# Mutations at a nanobody interface with a tomato TF-B3 domain-containing protein

This site on a TF-B3 domain-containing protein from Solanum lycopersicum poses a problem of mixed chemistry. Aliphatic and aromatic side chains lie among charged and polar groups, spread over helix, strand and loop. A binder has to cover the nonpolar surface without burying polar atoms that then lack a partner.

Target sequence: GRRKAITCKVRNVHDKYGADIFRSGRATQPKNPYFVAKMRAKMRNQLYVPIDVVRDYKLELPPTMIIRDSVGREFETKVNKWSNGTTWLVGGWRNLCRWNLVEKDDRCICEFVRGKCGRVLYLQIQVLYEGSNSHRNNK

Starting nanobody (VHH) sequence: EVQLVESGGGLVQAGGSLRLSCVASGITVGSAKLAWYRQPPGNERDWVATIGSSSIYYADSVKGRFTVSRDNAKNTLYLQMNSLEPEDTATYYCWDLVNKIWGQGTLVTVSS

No experiment underlies these structures or binding outcomes; all are predictions. Residues are numbered sequentially along each chain, not by an antibody scheme. Mutations are always in the binder, and each mutant is built on and compared with the reference, the best design up to that point.

## 1. K33->F

K33->F is predicted to weaken affinity for the target greatly. In the starting design, K33 of CDR1 lies against target L101 and Y129 and forms salt bridges with target E103 and D106. The mutant cannot be placed reliably on the target. A rigid, uncharged ring probably suits this acidic edge less well than a flexible chain with a cationic tip. The starting design remains the reference.

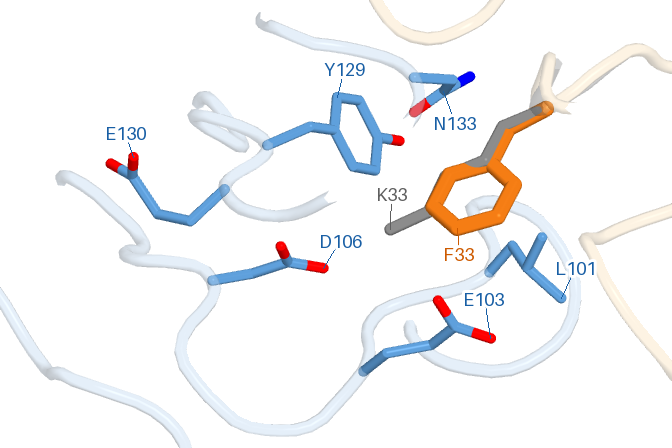
K33->F laid onto the earlier pose, with the old side chain gray, the new one orange, and target residues including L101, E103, D106 and Y129 blue. In every panel, a dashed line is a polar contact in that particular model; the discussion ignores those that don't recur across predictions.

## 2. S31->D and K100->R

The combination of S31->D and K100->R is a predicted affinity-enhancing change. In CDR1, S31 grazes target N133, and D31 grazes target S132 instead. In CDR3, K100 only brushes target S70 and V127, whereas R100 rests against target Q126. The broad guanidinium group may offer a better packing surface, but the pose also shifts, and neither mutation can be credited alone. This mutant becomes the reference.

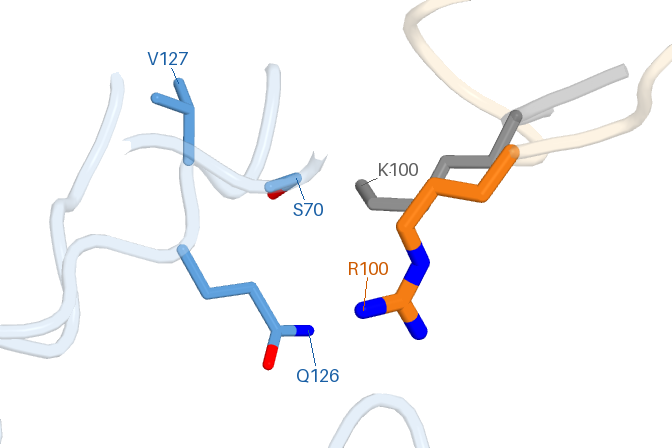
K100->R with target S70, Q126 and V127.

## 3. G52->T, L97->M and R100->K

The predicted effect of G52->T, L97->M and R100->K on binding is strongly negative. In the reference, G52 of CDR2 lightly touches target L101, L97 of CDR3 sits against target N100 and Y129, and binder R100 meets target Q126. The mutant has no dependable binding geometry. Added bulk at position 52 or altered CDR3 packing could be responsible, and none of the mutations is kept.

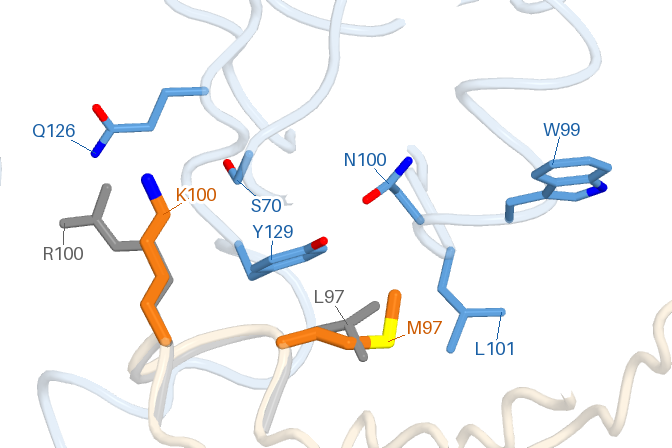
L97->M and R100->K laid onto the earlier pose, near target N100, L101, Q126 and Y129.

## 4. D31->T, S53->L and S55->K

Together, D31->T, S53->L and S55->K improve predicted affinity. Binder position 31 stays peripheral, trading a faint contact with target S132 for one with target N133. In CDR2, position 53 has no stable partner before or after, while K55 keeps the serine's light touch on target L101 and adds one on target K42. These marginal contacts do not explain the gain. All three mutations pass into the new reference.

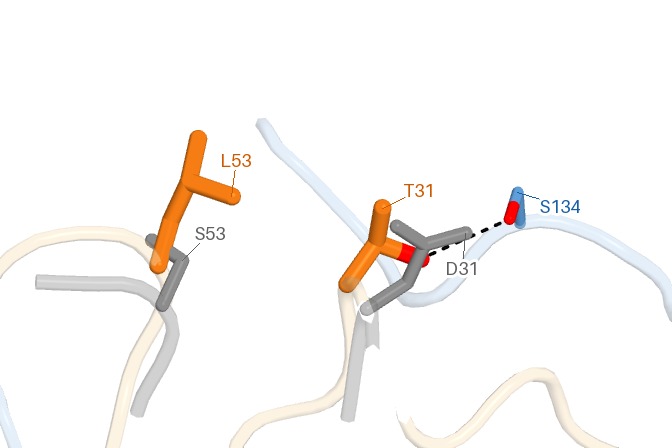
D31->T and S53->L with target S134.

## 5. T50->S

In the modelled complex, T50->S is an affinity-enhancing change. Both threonine and serine at this CDR2 position hydrogen-bond to the backbone of target W99 and lie against target L101. Elsewhere, binder K33 gains a hydrogen bond to the backbone of target L101. Removing the methyl group while keeping the hydroxyl may let the binder settle more comfortably against this stretch of backbone. The mutant becomes the reference.

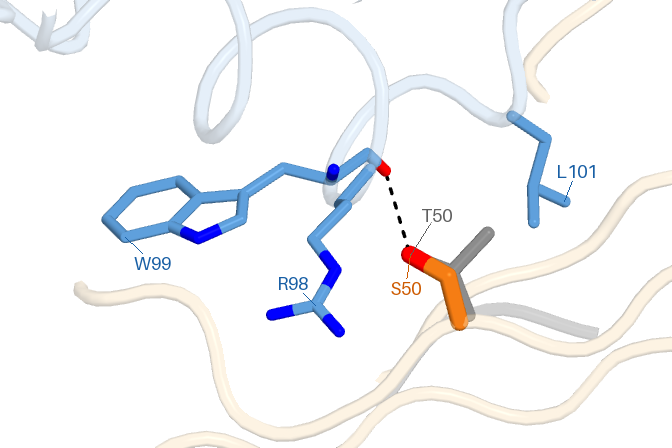
T50->S with target R98, W99 and L101.

## 6. L97->A

The computed effect of L97->A on binding is strongly negative. L97 of CDR3 nestles against target N100, L101 and Y129, and with alanine there no convincing pose emerges. A methyl group probably cannot fill the space that the branched leucine occupies among these residues. The reference keeps L97.

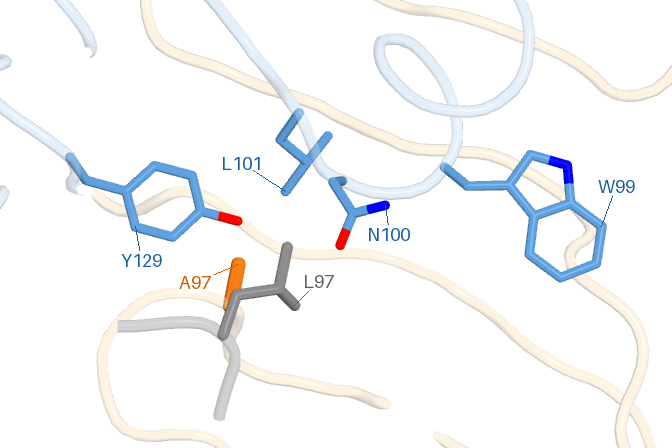
L97->A with target W99, N100, L101 and Y129.

## 7. K33->R and S50->T

K33->R with S50->T is expected to weaken affinity sharply. In the reference, binder K33 and S50 hydrogen-bond to the backbone of target L101 and W99, respectively; the mutant has no reliable placement. It differs from mutant 4, which does adopt a defined pose, only by R33. This suggests that the larger arginine head fits poorly here despite its conserved charge. Both mutations are dropped.

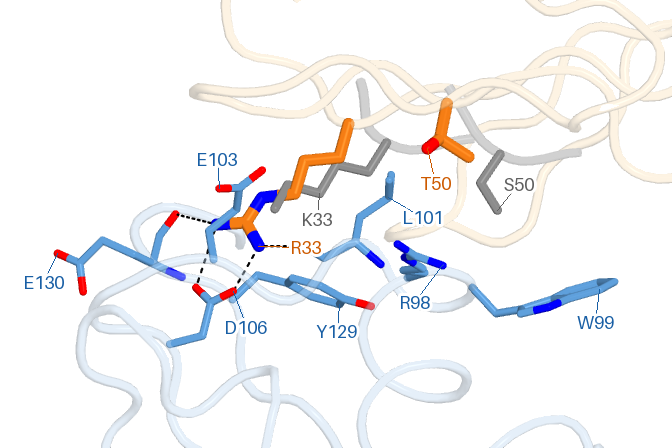
K33->R and S50->T laid onto the earlier pose, near target W99, L101, E103, D106 and Y129.

## 8. G26->S and V98->L

The pairing of G26->S with V98->L is a predicted affinity-reducing change. Position 26 in CDR1 remains at the fringe, its faint contacts moving from target N137 and N138 to target R136 and N137. In CDR3, L98 leans on target Y129 as valine does, and binder K33 gains a salt bridge with target D106. The contacts give no clear reason for the decline. The reference is unchanged.

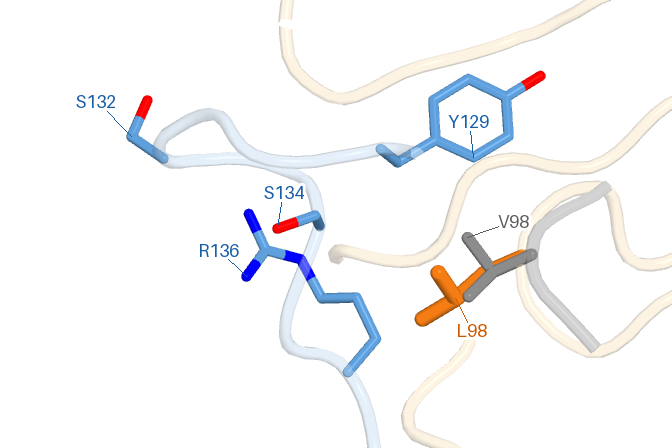
V98->L with target Y129, S132, S134 and R136.

## 9. S50->N and G52->S

The modelled effect of S50->N and G52->S on binding is negative. Binder N50 keeps the serine's contacts and adds a hydrogen bond to the backbone of target R98. Binder S52 presses against target L101, which glycine only skims. The larger CDR2 side chains may crowd this surface or cost more to desolvate than their new contacts repay, though their shares cannot be separated. Neither is carried forward.

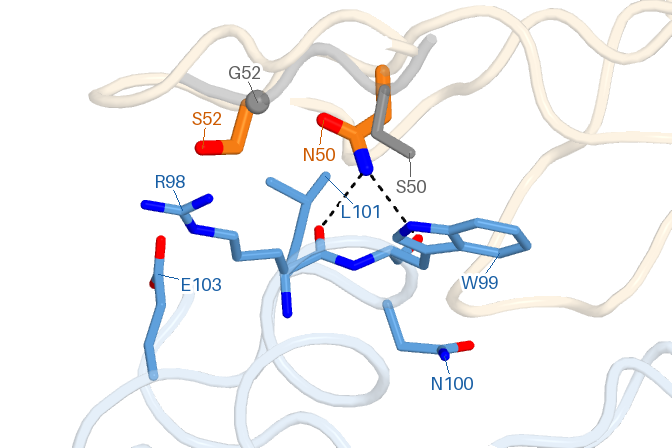
S50->N and G52->S with target R98, W99, N100, L101 and E103.

## 10. V98->L

On its own, V98->L weakens predicted affinity. Leucine retains the contact with target Y129 and also reaches target R136. The longer hydrophobic side chain may sit awkwardly beside this polar target loop. The result suggests that L98 also contributes to the decline of mutant 8. The reference keeps V98.

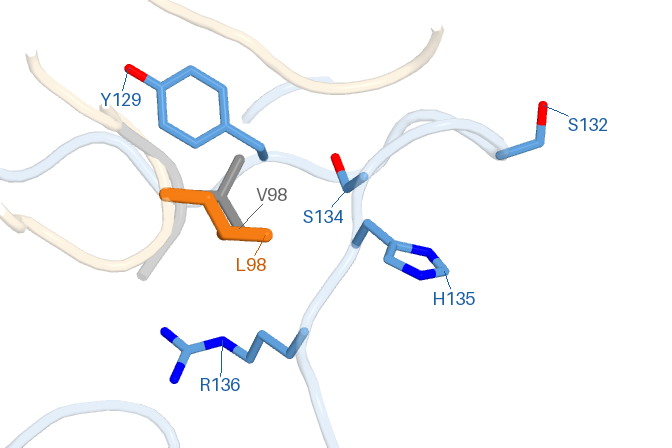
V98->L with target Y129, S132, S134, H135 and R136.

## 11. S50->W and R100->F

S50->W combined with R100->F is computed to be a strongly affinity-reducing change. In the reference, binder S50 hydrogen-bonds to the backbone of target W99, while binder R100 lies on target Q126 and hydrogen-bonds to the backbone of target V127. The mutant yields no trustworthy pose. Bulky aromatics probably cannot reproduce these polar contacts, and tryptophan is unlikely to fit where serine outperforms threonine. Both mutations are discarded.

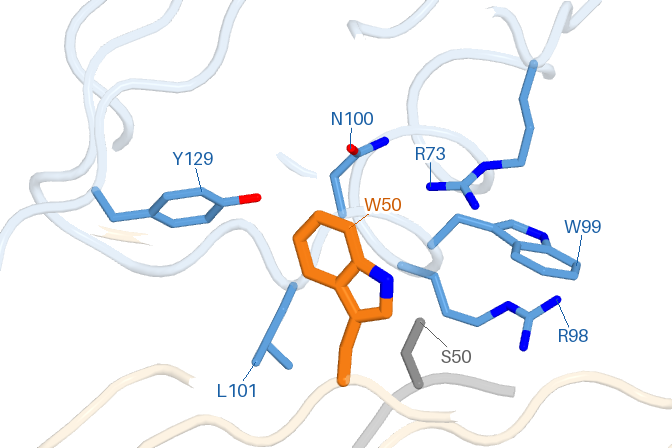
S50->W with target R73, R98, W99, N100, L101 and Y129.

## 12. T31->S and S50->A

The predicted effect of T31->S and S50->A on binding is negative. Binder T31 has no persistent contact in the current reference, and S31 only grazes target N138. Binder A50 still touches target L101 but loses the hydrogen bond to target W99, while binder K33 gains a salt bridge with target D106. The missing hydroxyl is a plausible cause, although this mutant does not isolate it. The reference stands.

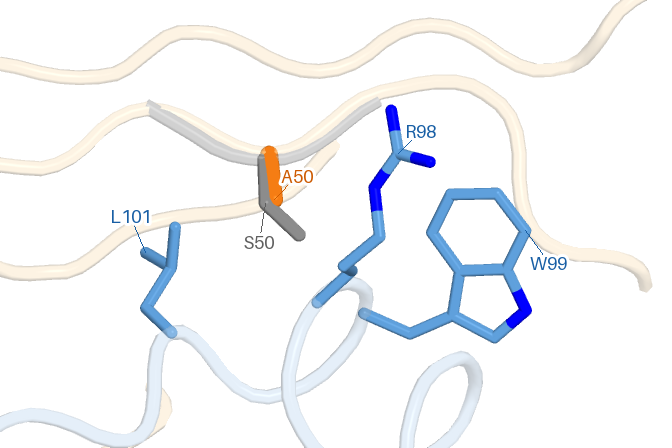
S50->A with target R98, W99 and L101.

## 13. I27->V and T28->E

I27->V and T28->E leave predicted affinity about as it is. Both original CDR1 residues just reach target N137, and neither replacement holds a steady contact. These peripheral touches apparently contribute little. The mutations are not adopted.

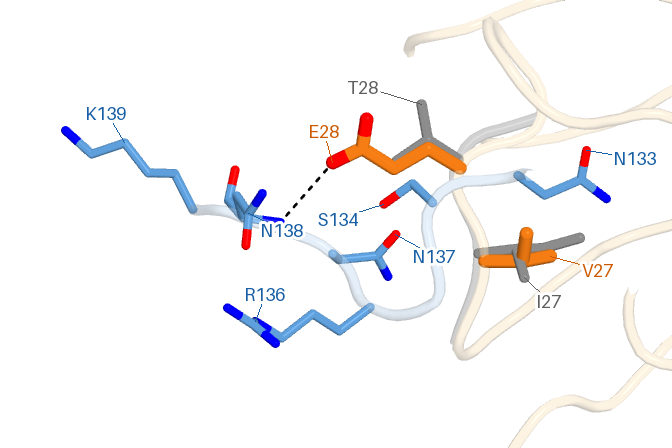
I27->V and T28->E with target residues including R136, N137, N138 and K139.

## 14. I27->Y and R100->D

I27->Y together with R100->D is predicted to be a strongly affinity-reducing change. Binder I27 has only its faint contact with target N137, whereas binder R100 engages target Q126 and the V127 backbone. No credible complex results for the mutant. Aspartate lacks arginine's reach and hydrogen-bond donors, which could explain the loss, but the bulky tyrosine may also contribute. The reference is retained.

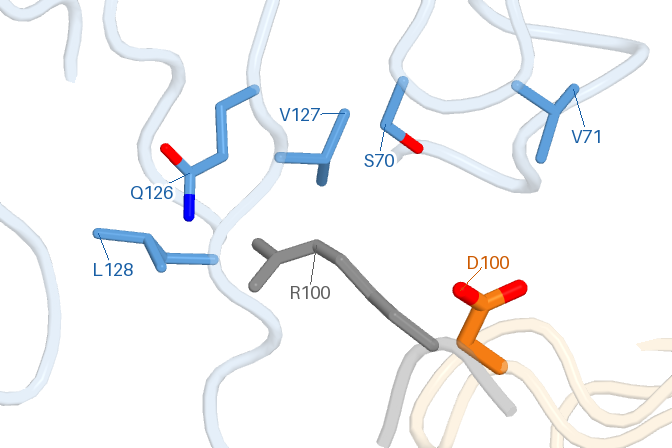
R100->D with target S70, V71, Q126, V127 and L128.

## 15. K33->R, L34->D and R100->L

The computed effect of K33->R, L34->D and R100->L on binding is strongly negative. Binder R33 keeps the lysine's contacts, adds packing against target E103 and forms a salt bridge with target D106. Position 34 in CDR1 brushes target L101 before and after. Binder L100 rests on target S70, giving up the contacts with target Q126 and V127.

The pose also shifts. Binder L53 and S54 gain backbone hydrogen bonds to target E103, but binder Y37 loses its packing against target V71, binder D46 its salt bridge with target R73, and binder S50 its hydrogen bond to target W99. The new contacts seemingly fail to make up for these losses. No single mutation can be blamed, and none is kept.

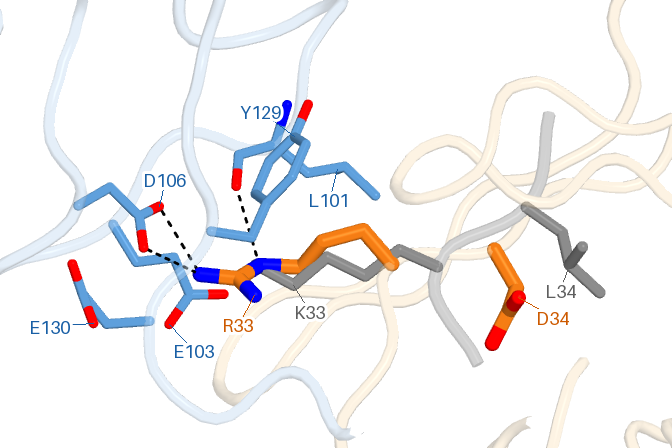
K33->R and L34->D with target L101, E103, D106, Y129 and E130.

## 16. V98->S

V98->S leaves modelled affinity roughly unchanged. Valine's packing against target Y129 gives way to light contacts with target Y129 and S132, and binder K33 gains a salt bridge with target D106. Either that packing matters little or the salt bridge offsets its loss. The reference keeps V98.

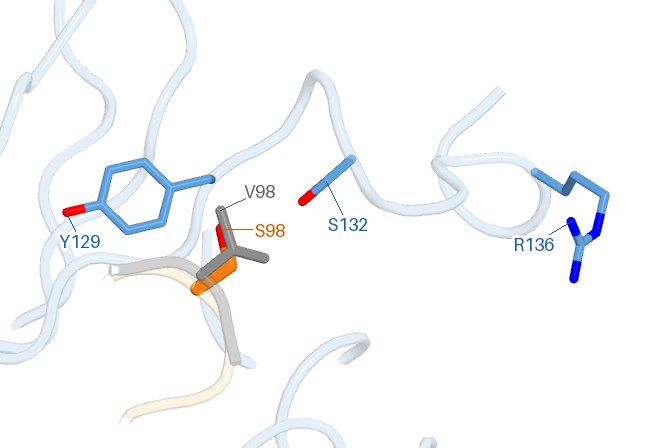
V98->S with target Y129, S132 and R136.

## Final design and target preferences

The best design is mutant 5, which carries S31->T, T50->S, S53->L, S55->K and K100->R relative to the start. It is predicted to bind far better than the starting nanobody, with moderate confidence in the modelled interface.

Final sequence: EVQLVESGGGLVQAGGSLRLSCVASGITVGTAKLAWYRQPPGNERDWVASIGLSKIYYADSVKGRFTVSRDNAKNTLYLQMNSLEPEDTATYYCWDLVNRIWGQGTLVTVSS

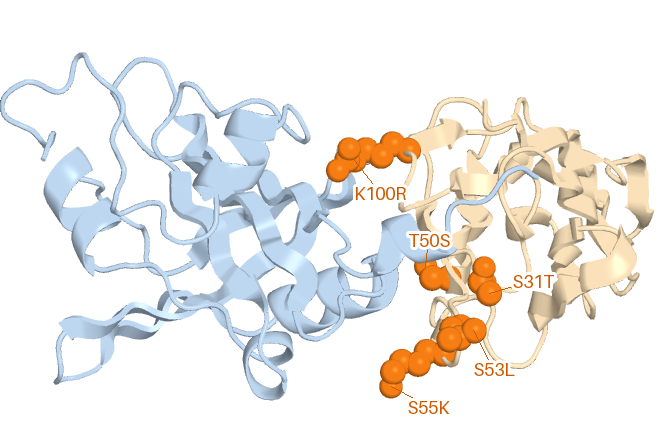
The whole final complex, with the target pale blue, the binder pale orange and side chains that differ from the start as orange spheres.

The modelled interface centers on target W99, L101 and Y129 and draws on the framework as well as the CDRs. Binder Y37, W95 and W102 lie against target V71, binder W47 against target W99, and binder Y57 against target R98 and L101, while binder D46 pairs with target R73. These binder positions are never mutated, so their roles rest on contacts alone.

Among the binder positions tested, the predictions favor lysine at 33, which combines packing with a hydrogen bond to the target backbone, a small hydroxyl-bearing serine at 50, and a space-filling leucine at 97. Arginine appears preferable at 100, although it is only ever varied alongside other mutations. Position 98 accepts valine or serine, and the CDR1 fringe tolerates V27 with E28.

The predictions disfavor phenylalanine or arginine at 33, added bulk at 50, truncation at 97 and leucine at 98. Extra contacts, including a salt bridge to target D106, do not reliably improve predicted binding. The favored binder keeps its nonpolar packing while placing suitably sized hydrogen-bonding side chains against the backbone of target W99, L101 and V127.